The target was a DUF86 domain-containing protein from Cyanophyceae.

Target sequence: MPSREFELRIQDMLTEIEVVEDTVKDLNFETFAQNQQALRVILYGLAVIGEAVAKTIDELETQDSNIPWRQIRGLRNMVIHEYFRVDLVLIWQTIQEDLPMLKESLLHIQNNLRDTK

Starting antibody Fv, with heavy (HC) and light (LC) chains each numbered sequentially: VH: DVQLQESGPSLVKPSQTLSLTCSVTGDSHPFGLWSWIRKFPGNRLEYMGYVYFIGSINYNPSLKSRISITRDTSKNQYYLDLNSVTTEDTATYYCANDPRGYWGQGTLVTVSA VL: DIVLTQSPATLSVTPGNSVSLSCRASQSVYDLVHWYQQKSHESPRLLIKYTSTLHSGIPSRFRGRGRGTRFRLSINSVETEDFGMYFCQQIGQKPTTFGGGTKLEIK

In silico complex, binder last:
């Protein structure tokens, strides 16, 4: 049975995805690449998502085995190792291509948890 | 370092499905796009599609009705299926990790009766 | 789809001379162009990322520039190992596309 902590981690991840989406909603790649404040918000959000996945990896894999949770937890390590240049195209593609799918999976998991209580 | 290697049949008959496997070994940093690219006779390159490390898939619209890209993360393998092939699908097929520059050696697939 | 037109189709050069290869996009792709070298019987080798960023391990005689719709790859003092095919790739609009290539050959 998932814990209250797991439910709160799901909500934390959903909150951070929504903050990232709101931060970029009026940007294109060129304006995104030049907006240091937006970039910092996004990097923090990705790190929070990665950390939350790392702390809940076993339950997440139980809830949805089609999402690459092990790979997603690596986002925190990528952001924490700021000694490497951040690949803006990779981040932009993550925001545009992959966050919506992650969001839908997390919403599905959240709804399933509520239904089983 | 990451190494990629394509495997699968070298000869496929028209109307069949072409199935290839990309095996990834070495230091497995799972970020970036895991892509299939093909090179036709005459040196024309075509980007076929990708799976991104967190799961999203994108196909070249010219192939969308025939292509499937899947993966098995426990085996660190990526798969290409191309349905209903014709002789025009004869090409060298590569898997790659874009844009970090890792490419497999390529495998020539000939479509012939 | 974005069409990338590479010119010239073939470029003959004597080793030691410098060359410049052109890639023109049918629409803006910002600065999101990569350059590859491919020698016979080899996989493509990434040279330049995002128009001007030299990939790790690539000699500094390779240089990229451009923006929007016009891009160039320069090779200062061509060496014998530089002969082969060169392709540009745009990643600014989906689907990503490649140019038709420029063959660099010995004069």

Every structure, and every gain, loss or tie in binding, was computed rather than measured.

The first trial changed HC Y to K at position 52, I to V at 54 and G to E at 55. Y52 had rested against target D98, I54 against target I72 and D98, and G55 had grazed target P68. Computed binding fell below that of the starting design, the initial parent sequence. No reliable pose emerged, leaving the cause unclear.

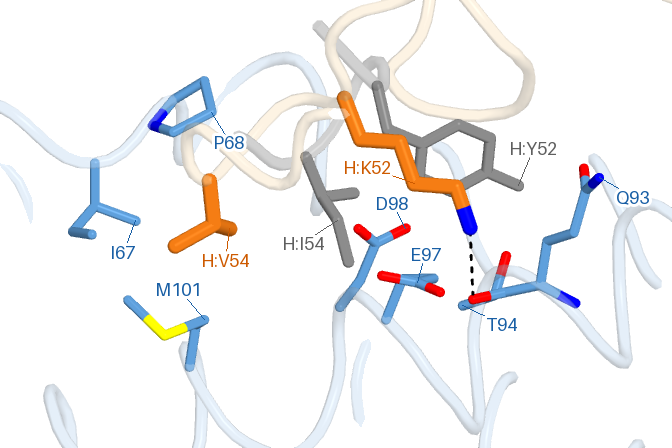
HC Y52K and I54V near target P68, T94 and D98, with old side chains gray, new ones orange and target residues blue. Throughout, dashed lines are the polar contacts of just the one model drawn; the discussion ignores those that don't recur across predictions.

The second trial changed HC I to L at position 54, S to K at 56 and P to H at 99. I54 had contacted target I72 and D98, S56 had hydrogen-bonded to D98, and P99 had brushed target D87. Predicted affinity decreased. The variant could not be placed with confidence, though losing the serine's hydrogen bond may have contributed.

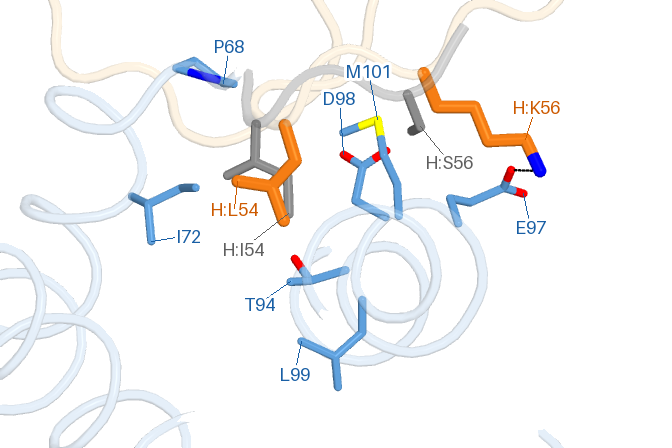
HC I54L and S56K near target I72, E97 and D98.

Next, the HC went from L to F at position 33, G to P at 55 and S to G at 56. L33 and G55 had skimmed target Q93 and P68 respectively, beside the bond from S56 to target D98. This variant was predicted to bind less tightly than the parent sequence, and its placement was uncertain. Proline and glycine may have disturbed the loop's shape.

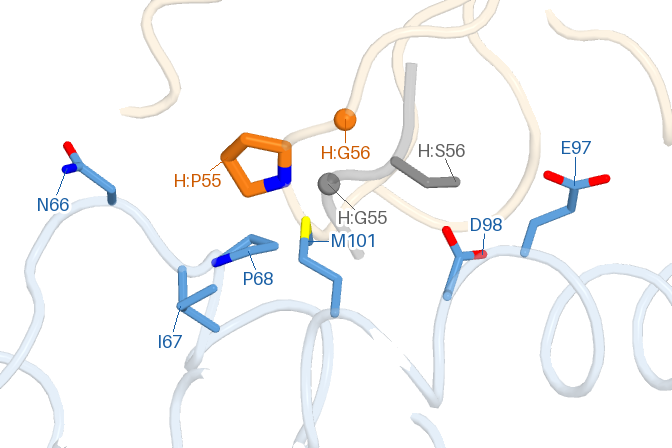
HC S56G and G55P, laid onto the earlier pose, near target P68, E97 and D98.

The fourth trial combined HC L to F at position 33 with LC V to L at 33 and T to E at 53. The leucine had only grazed target Q93, and neither LC residue had held a steady contact. Modelled binding was far stronger, and all three changes entered the parent sequence. HC F33 packed against target V89, L90 and Q93, LC E53 formed a salt bridge with target R85, and LC L33 still made no lasting contact. HC Y50 gained a hydrogen bond to target Q93, while HC P30 lost target Q71. Better hydrophobic coverage and charge pairing plausibly helped, but their shares could not be separated.

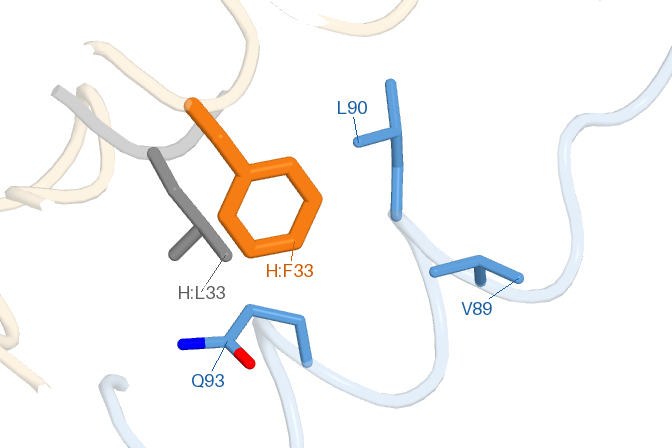
HC L33F with target V89, L90 and Q93.

The fifth trial changed HC Y to F at position 52. The tyrosine now lay against target L90, Q93, T94 and D98, hydrogen-bonding to T94 and the L90 backbone. Given this change, the binder was expected to bind better, and F52 was kept. It preserved the packing without those hydrogen bonds, suggesting that the ring mattered and that the hydroxyl did not repay the cost of its burial.

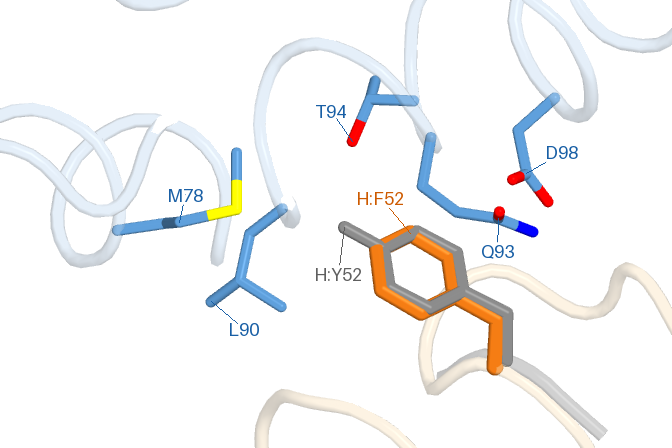
HC Y52F with target L90, Q93, T94 and D98.

The sixth trial changed HC F to H at position 52, HC P to R at 99 and LC K to H at 94. Besides the ring packing of F52, these positions had supplied a proline contact with target L90 and a lysine salt bridge to target E97. With these applied, predicted binding was greatly reduced. No dependable pose remained, perhaps because polar groups had replaced hydrophobic ones around L90.

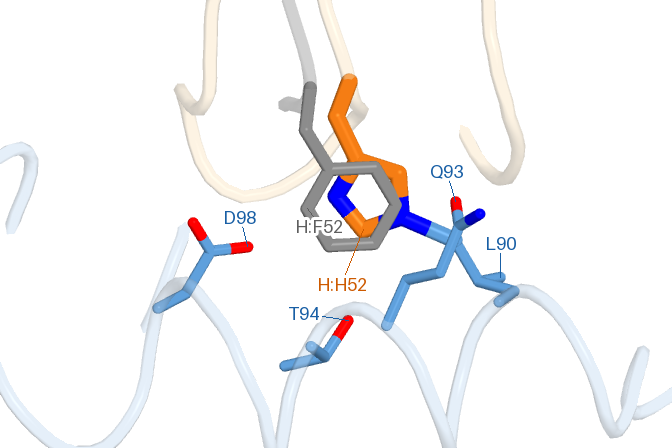
HC F52H with target L90, Q93, T94 and D98.

The seventh trial changed HC I to L at position 54 alone, where isoleucine had touched target I72, L75, T94 and D98. The computed effect on binding was positive, and L54 joined the parent sequence. Leucine exchanged the L75 contact for target Q71, while HC F31 moved from target L90 to M78. Branching farther from the backbone probably fitted better, a benefit that the second trial's companion changes may have masked.

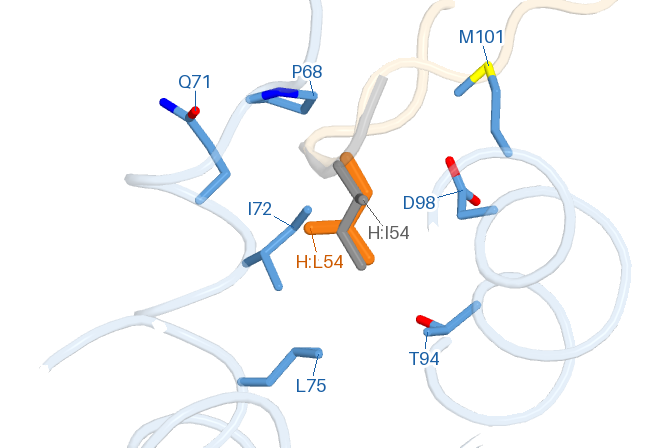
HC I54L with target Q71, I72, L75, T94 and D98.

The eighth trial changed HC F to G at position 53, removing a ring that had lain against target Q71 and M78. Predicted affinity dropped sharply. Glycine scarcely reached target Q71 and D98, HC L54 lost target Q71 and T94, and HC S56 lost a hydrogen bond to target Q93. Despite some new contacts nearby, the ring seemed necessary both to cover M78 and to position its neighbors.

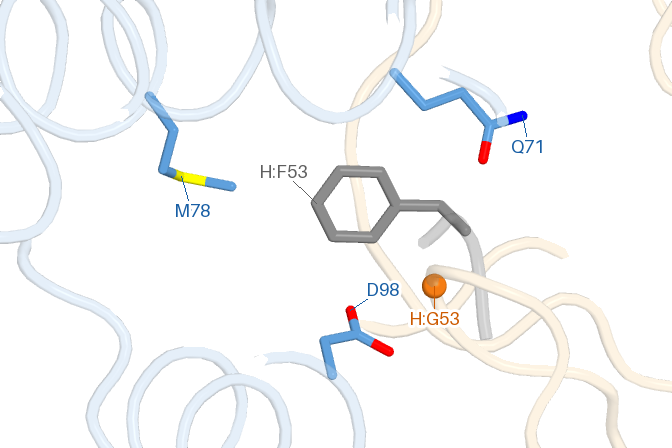
HC F53G with target Q71, M78 and D98.

The ninth trial changed HC F to R at position 52, which had packed against target L90, Q93, T94 and D98. The variant was modelled as binding far less tightly. Arginine gained a salt bridge to D98 and a hydrogen bond to T94 but left L90. The pose shifted, pulling HC F33 off target V89 and L90. The charge pair apparently could not compensate for the lost hydrophobic packing.

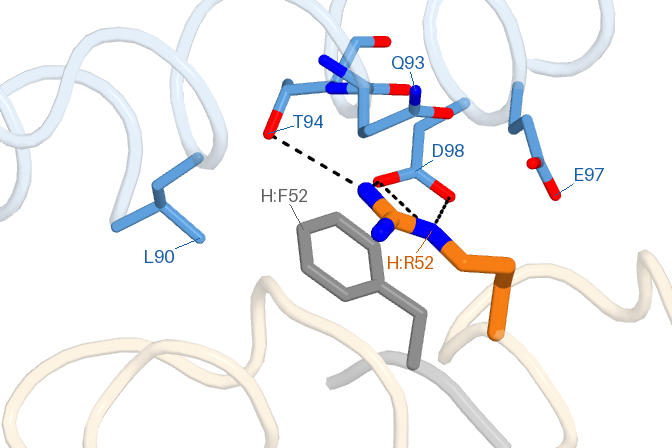
HC F52R with target L90, Q93, T94, E97 and D98.

The tenth trial changed HC Y to F at position 50, HC L to D at 54 and LC Y to T at 50. The HC tyrosine had hydrogen-bonded to target Q93, the leucine had covered target Q71, I72, T94 and D98, and the LC tyrosine had touched target R85, D87 and V89. Predicted binding was far weaker, with no trustworthy pose. Repulsion between the new aspartate and target D98 was one possible cause.

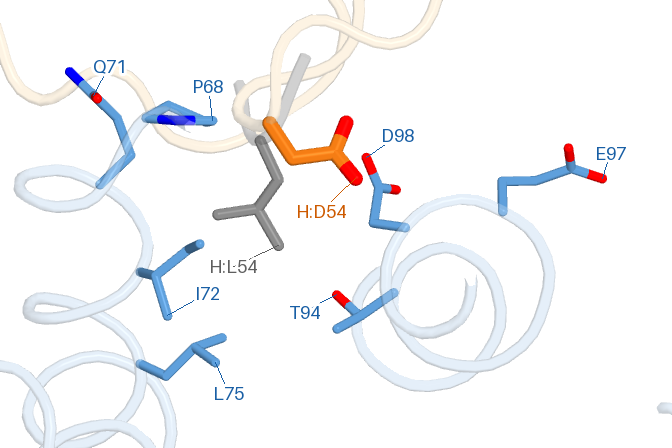
HC L54D, laid onto the earlier pose, near target I72, T94 and D98.

The eleventh trial changed HC F to W at position 31, Y to N at 50 and F to K at 53. Both phenylalanines had contacted target M78, and the tyrosine had bonded to target Q93. So altered, the binder was expected to bind much worse. No clear pose was found, but a bulkier ring and a charge may both have suited the methionine's surroundings poorly.

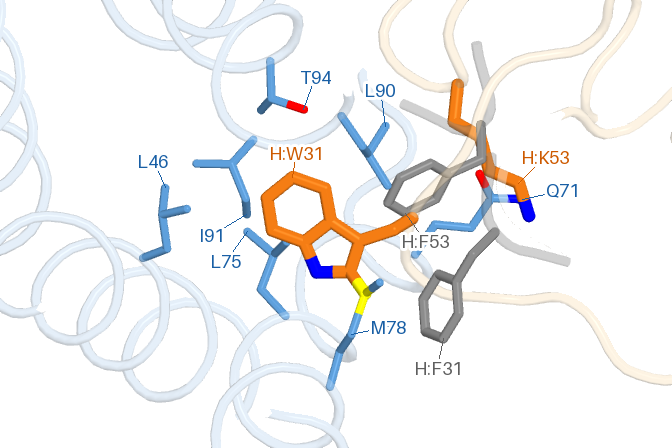
HC F31W and F53K near target Q71, L75 and M78.

The twelfth trial changed LC Y to D at position 50. The tyrosine had rested on target R85, D87 and V89 and hydrogen-bonded to D87. Predicted binding was roughly maintained, and the parent sequence stayed. Aspartate made no stable contact, but LC K49 formed a salt bridge with target D87 and HC P99 packed against it, possibly offsetting the loss.

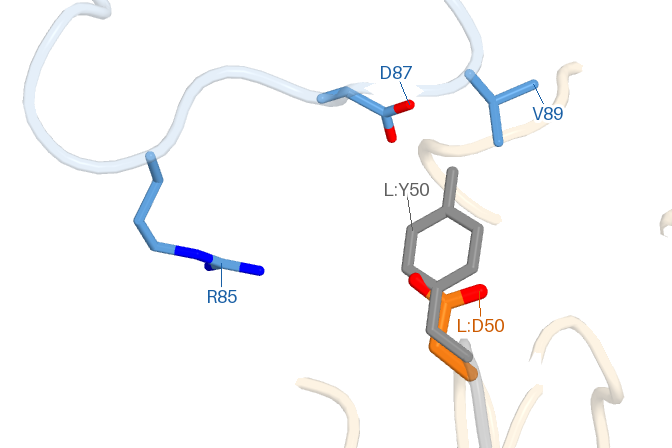
LC Y50D with target R85, D87 and V89.

The thirteenth trial changed HC F to Y at position 33, Y to W at 50 and L to I at 54. F33 had covered target V89, L90 and Q93, Y50 had bonded to Q93, and L54 had sat by target I72. The computed effect was strongly negative, and no convincing pose resulted. Isoleucine had been workable earlier, so crowding by the enlarged aromatic residues may have contributed.

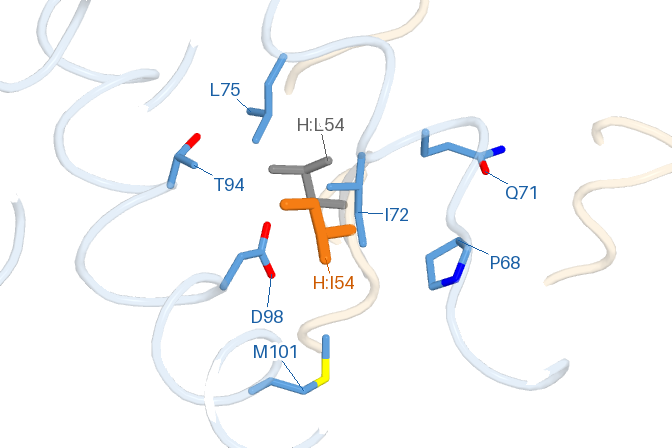
HC L54I near target Q71, I72, L75 and D98.

The fourteenth trial changed LC E to D at position 53, where glutamate by now only brushed target R85. Predicted affinity stayed about level, and glutamate was retained. Aspartate touched R85 just as lightly, suggesting that the acid's length mattered little.

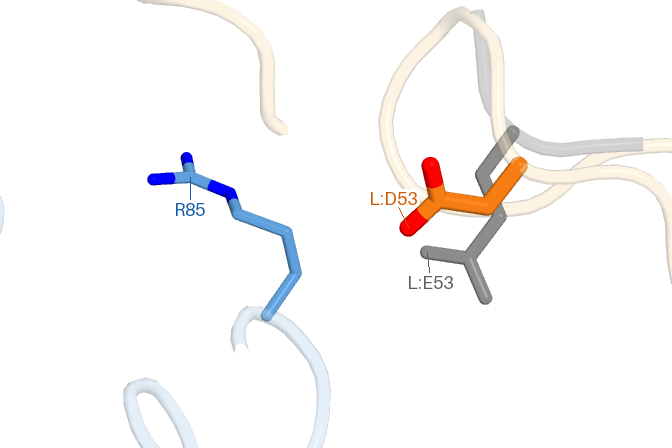
LC E53D with target R85.

The fifteenth trial changed HC F to I at position 53, HC L to P at 54 and LC K to N at 94. The HC pair had covered target Q71, I72 and M78, and the lysine had paired with target E97. The variant was predicted to bind far less tightly and could not be placed reliably. Losing a ring and a charge while constraining the loop offered several possible explanations.

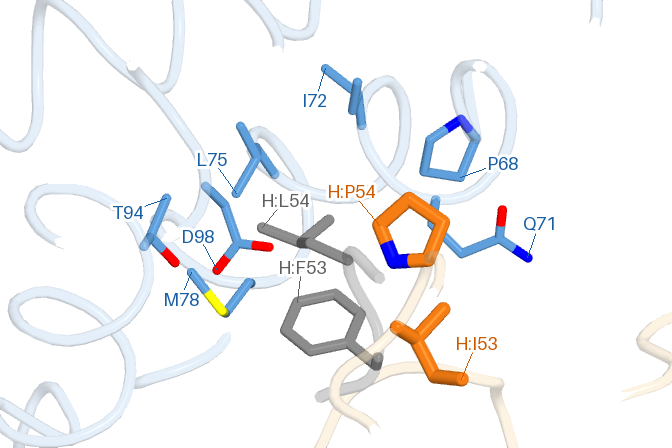
HC L54P and F53I, laid onto the earlier pose, near target Q71, I72 and M78.

The sixteenth trial changed HC F to Y at position 52, HC L to I at 54 and LC E to T at 53. These residues had met the target around L90, I72 and, faintly, R85 respectively. Modelled binding was much weaker, without a credible pose. Both HC changes undid earlier gains, yet the sequence differed from the fourth trial's only at LC 53, hinting that the acid mattered more than its faint contact implied.

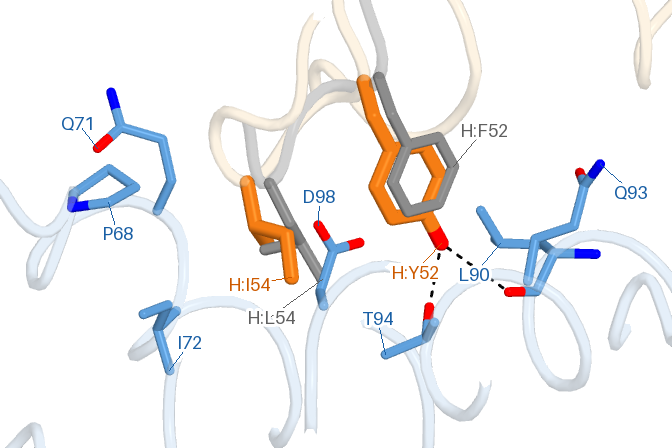
HC L54I and F52Y near target I72, L90, T94 and D98.

The seventeenth trial changed HC G to V at position 55, where glycine had just grazed target D98. The binder was expected to bind far worse, and no firm pose emerged. The slight contact did not explain this, but the loop may have needed glycine's small size or backbone freedom, consistent with the variants carrying glutamate or proline there.

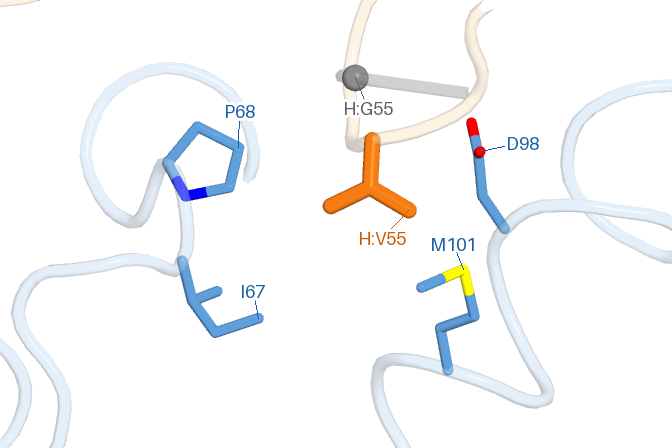
HC G55V near target I67, P68 and D98.

The best design came from the seventh trial and was predicted to bind far better than the start, with a confidently modelled interface. It carried HC F33, F52 and L54 and LC L33 and E53.

Final sequence: VH: DVQLQESGPSLVKPSQTLSLTCSVTGDSHPFGFWSWIRKFPGNRLEYMGYVFFLGSINYNPSLKSRISITRDTSKNQYYLDLNSVTTEDTATYYCANDPRGYWGQGTLVTVSA VL: DIVLTQSPATLSVTPGNSVSLSCRASQSVYDLLHWYQQKSHESPRLLIKYTSELHSGIPSRFRGRGRGTRFRLSINSVETEDFGMYFCQQIGQKPTTFGGGTKLEIK

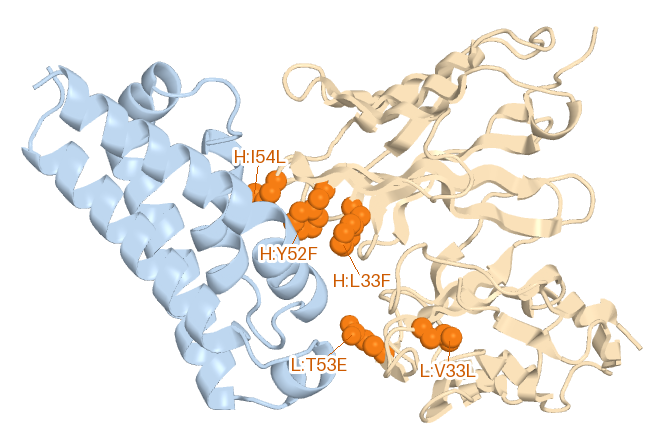
The final complex, with the target pale blue, the binder pale orange and side chains differing from the start as orange spheres.

Overall, the predictions favored hydrophobic side chains against the target's helices: phenylalanine at HC 52 over target L90 and T94, phenylalanine at HC 53 over target Q71 and M78, and leucine at HC 54 beside target I72, with glycine following at HC 55. HC F33 on target V89 and L90 and HC F31 on target M78 extended this surface, though neither was tested alone. The same caution applied to the polar contacts from HC Y50 and S56 to target Q93, S56 to target D98, and LC K94 to target E97. Either acid served at LC 53 near target R85, and LC 50 tolerated aspartate. The predictions argued against adding a hydroxyl or charge at HC 52, removing the ring at HC 53, or replacing the glycine at HC 55.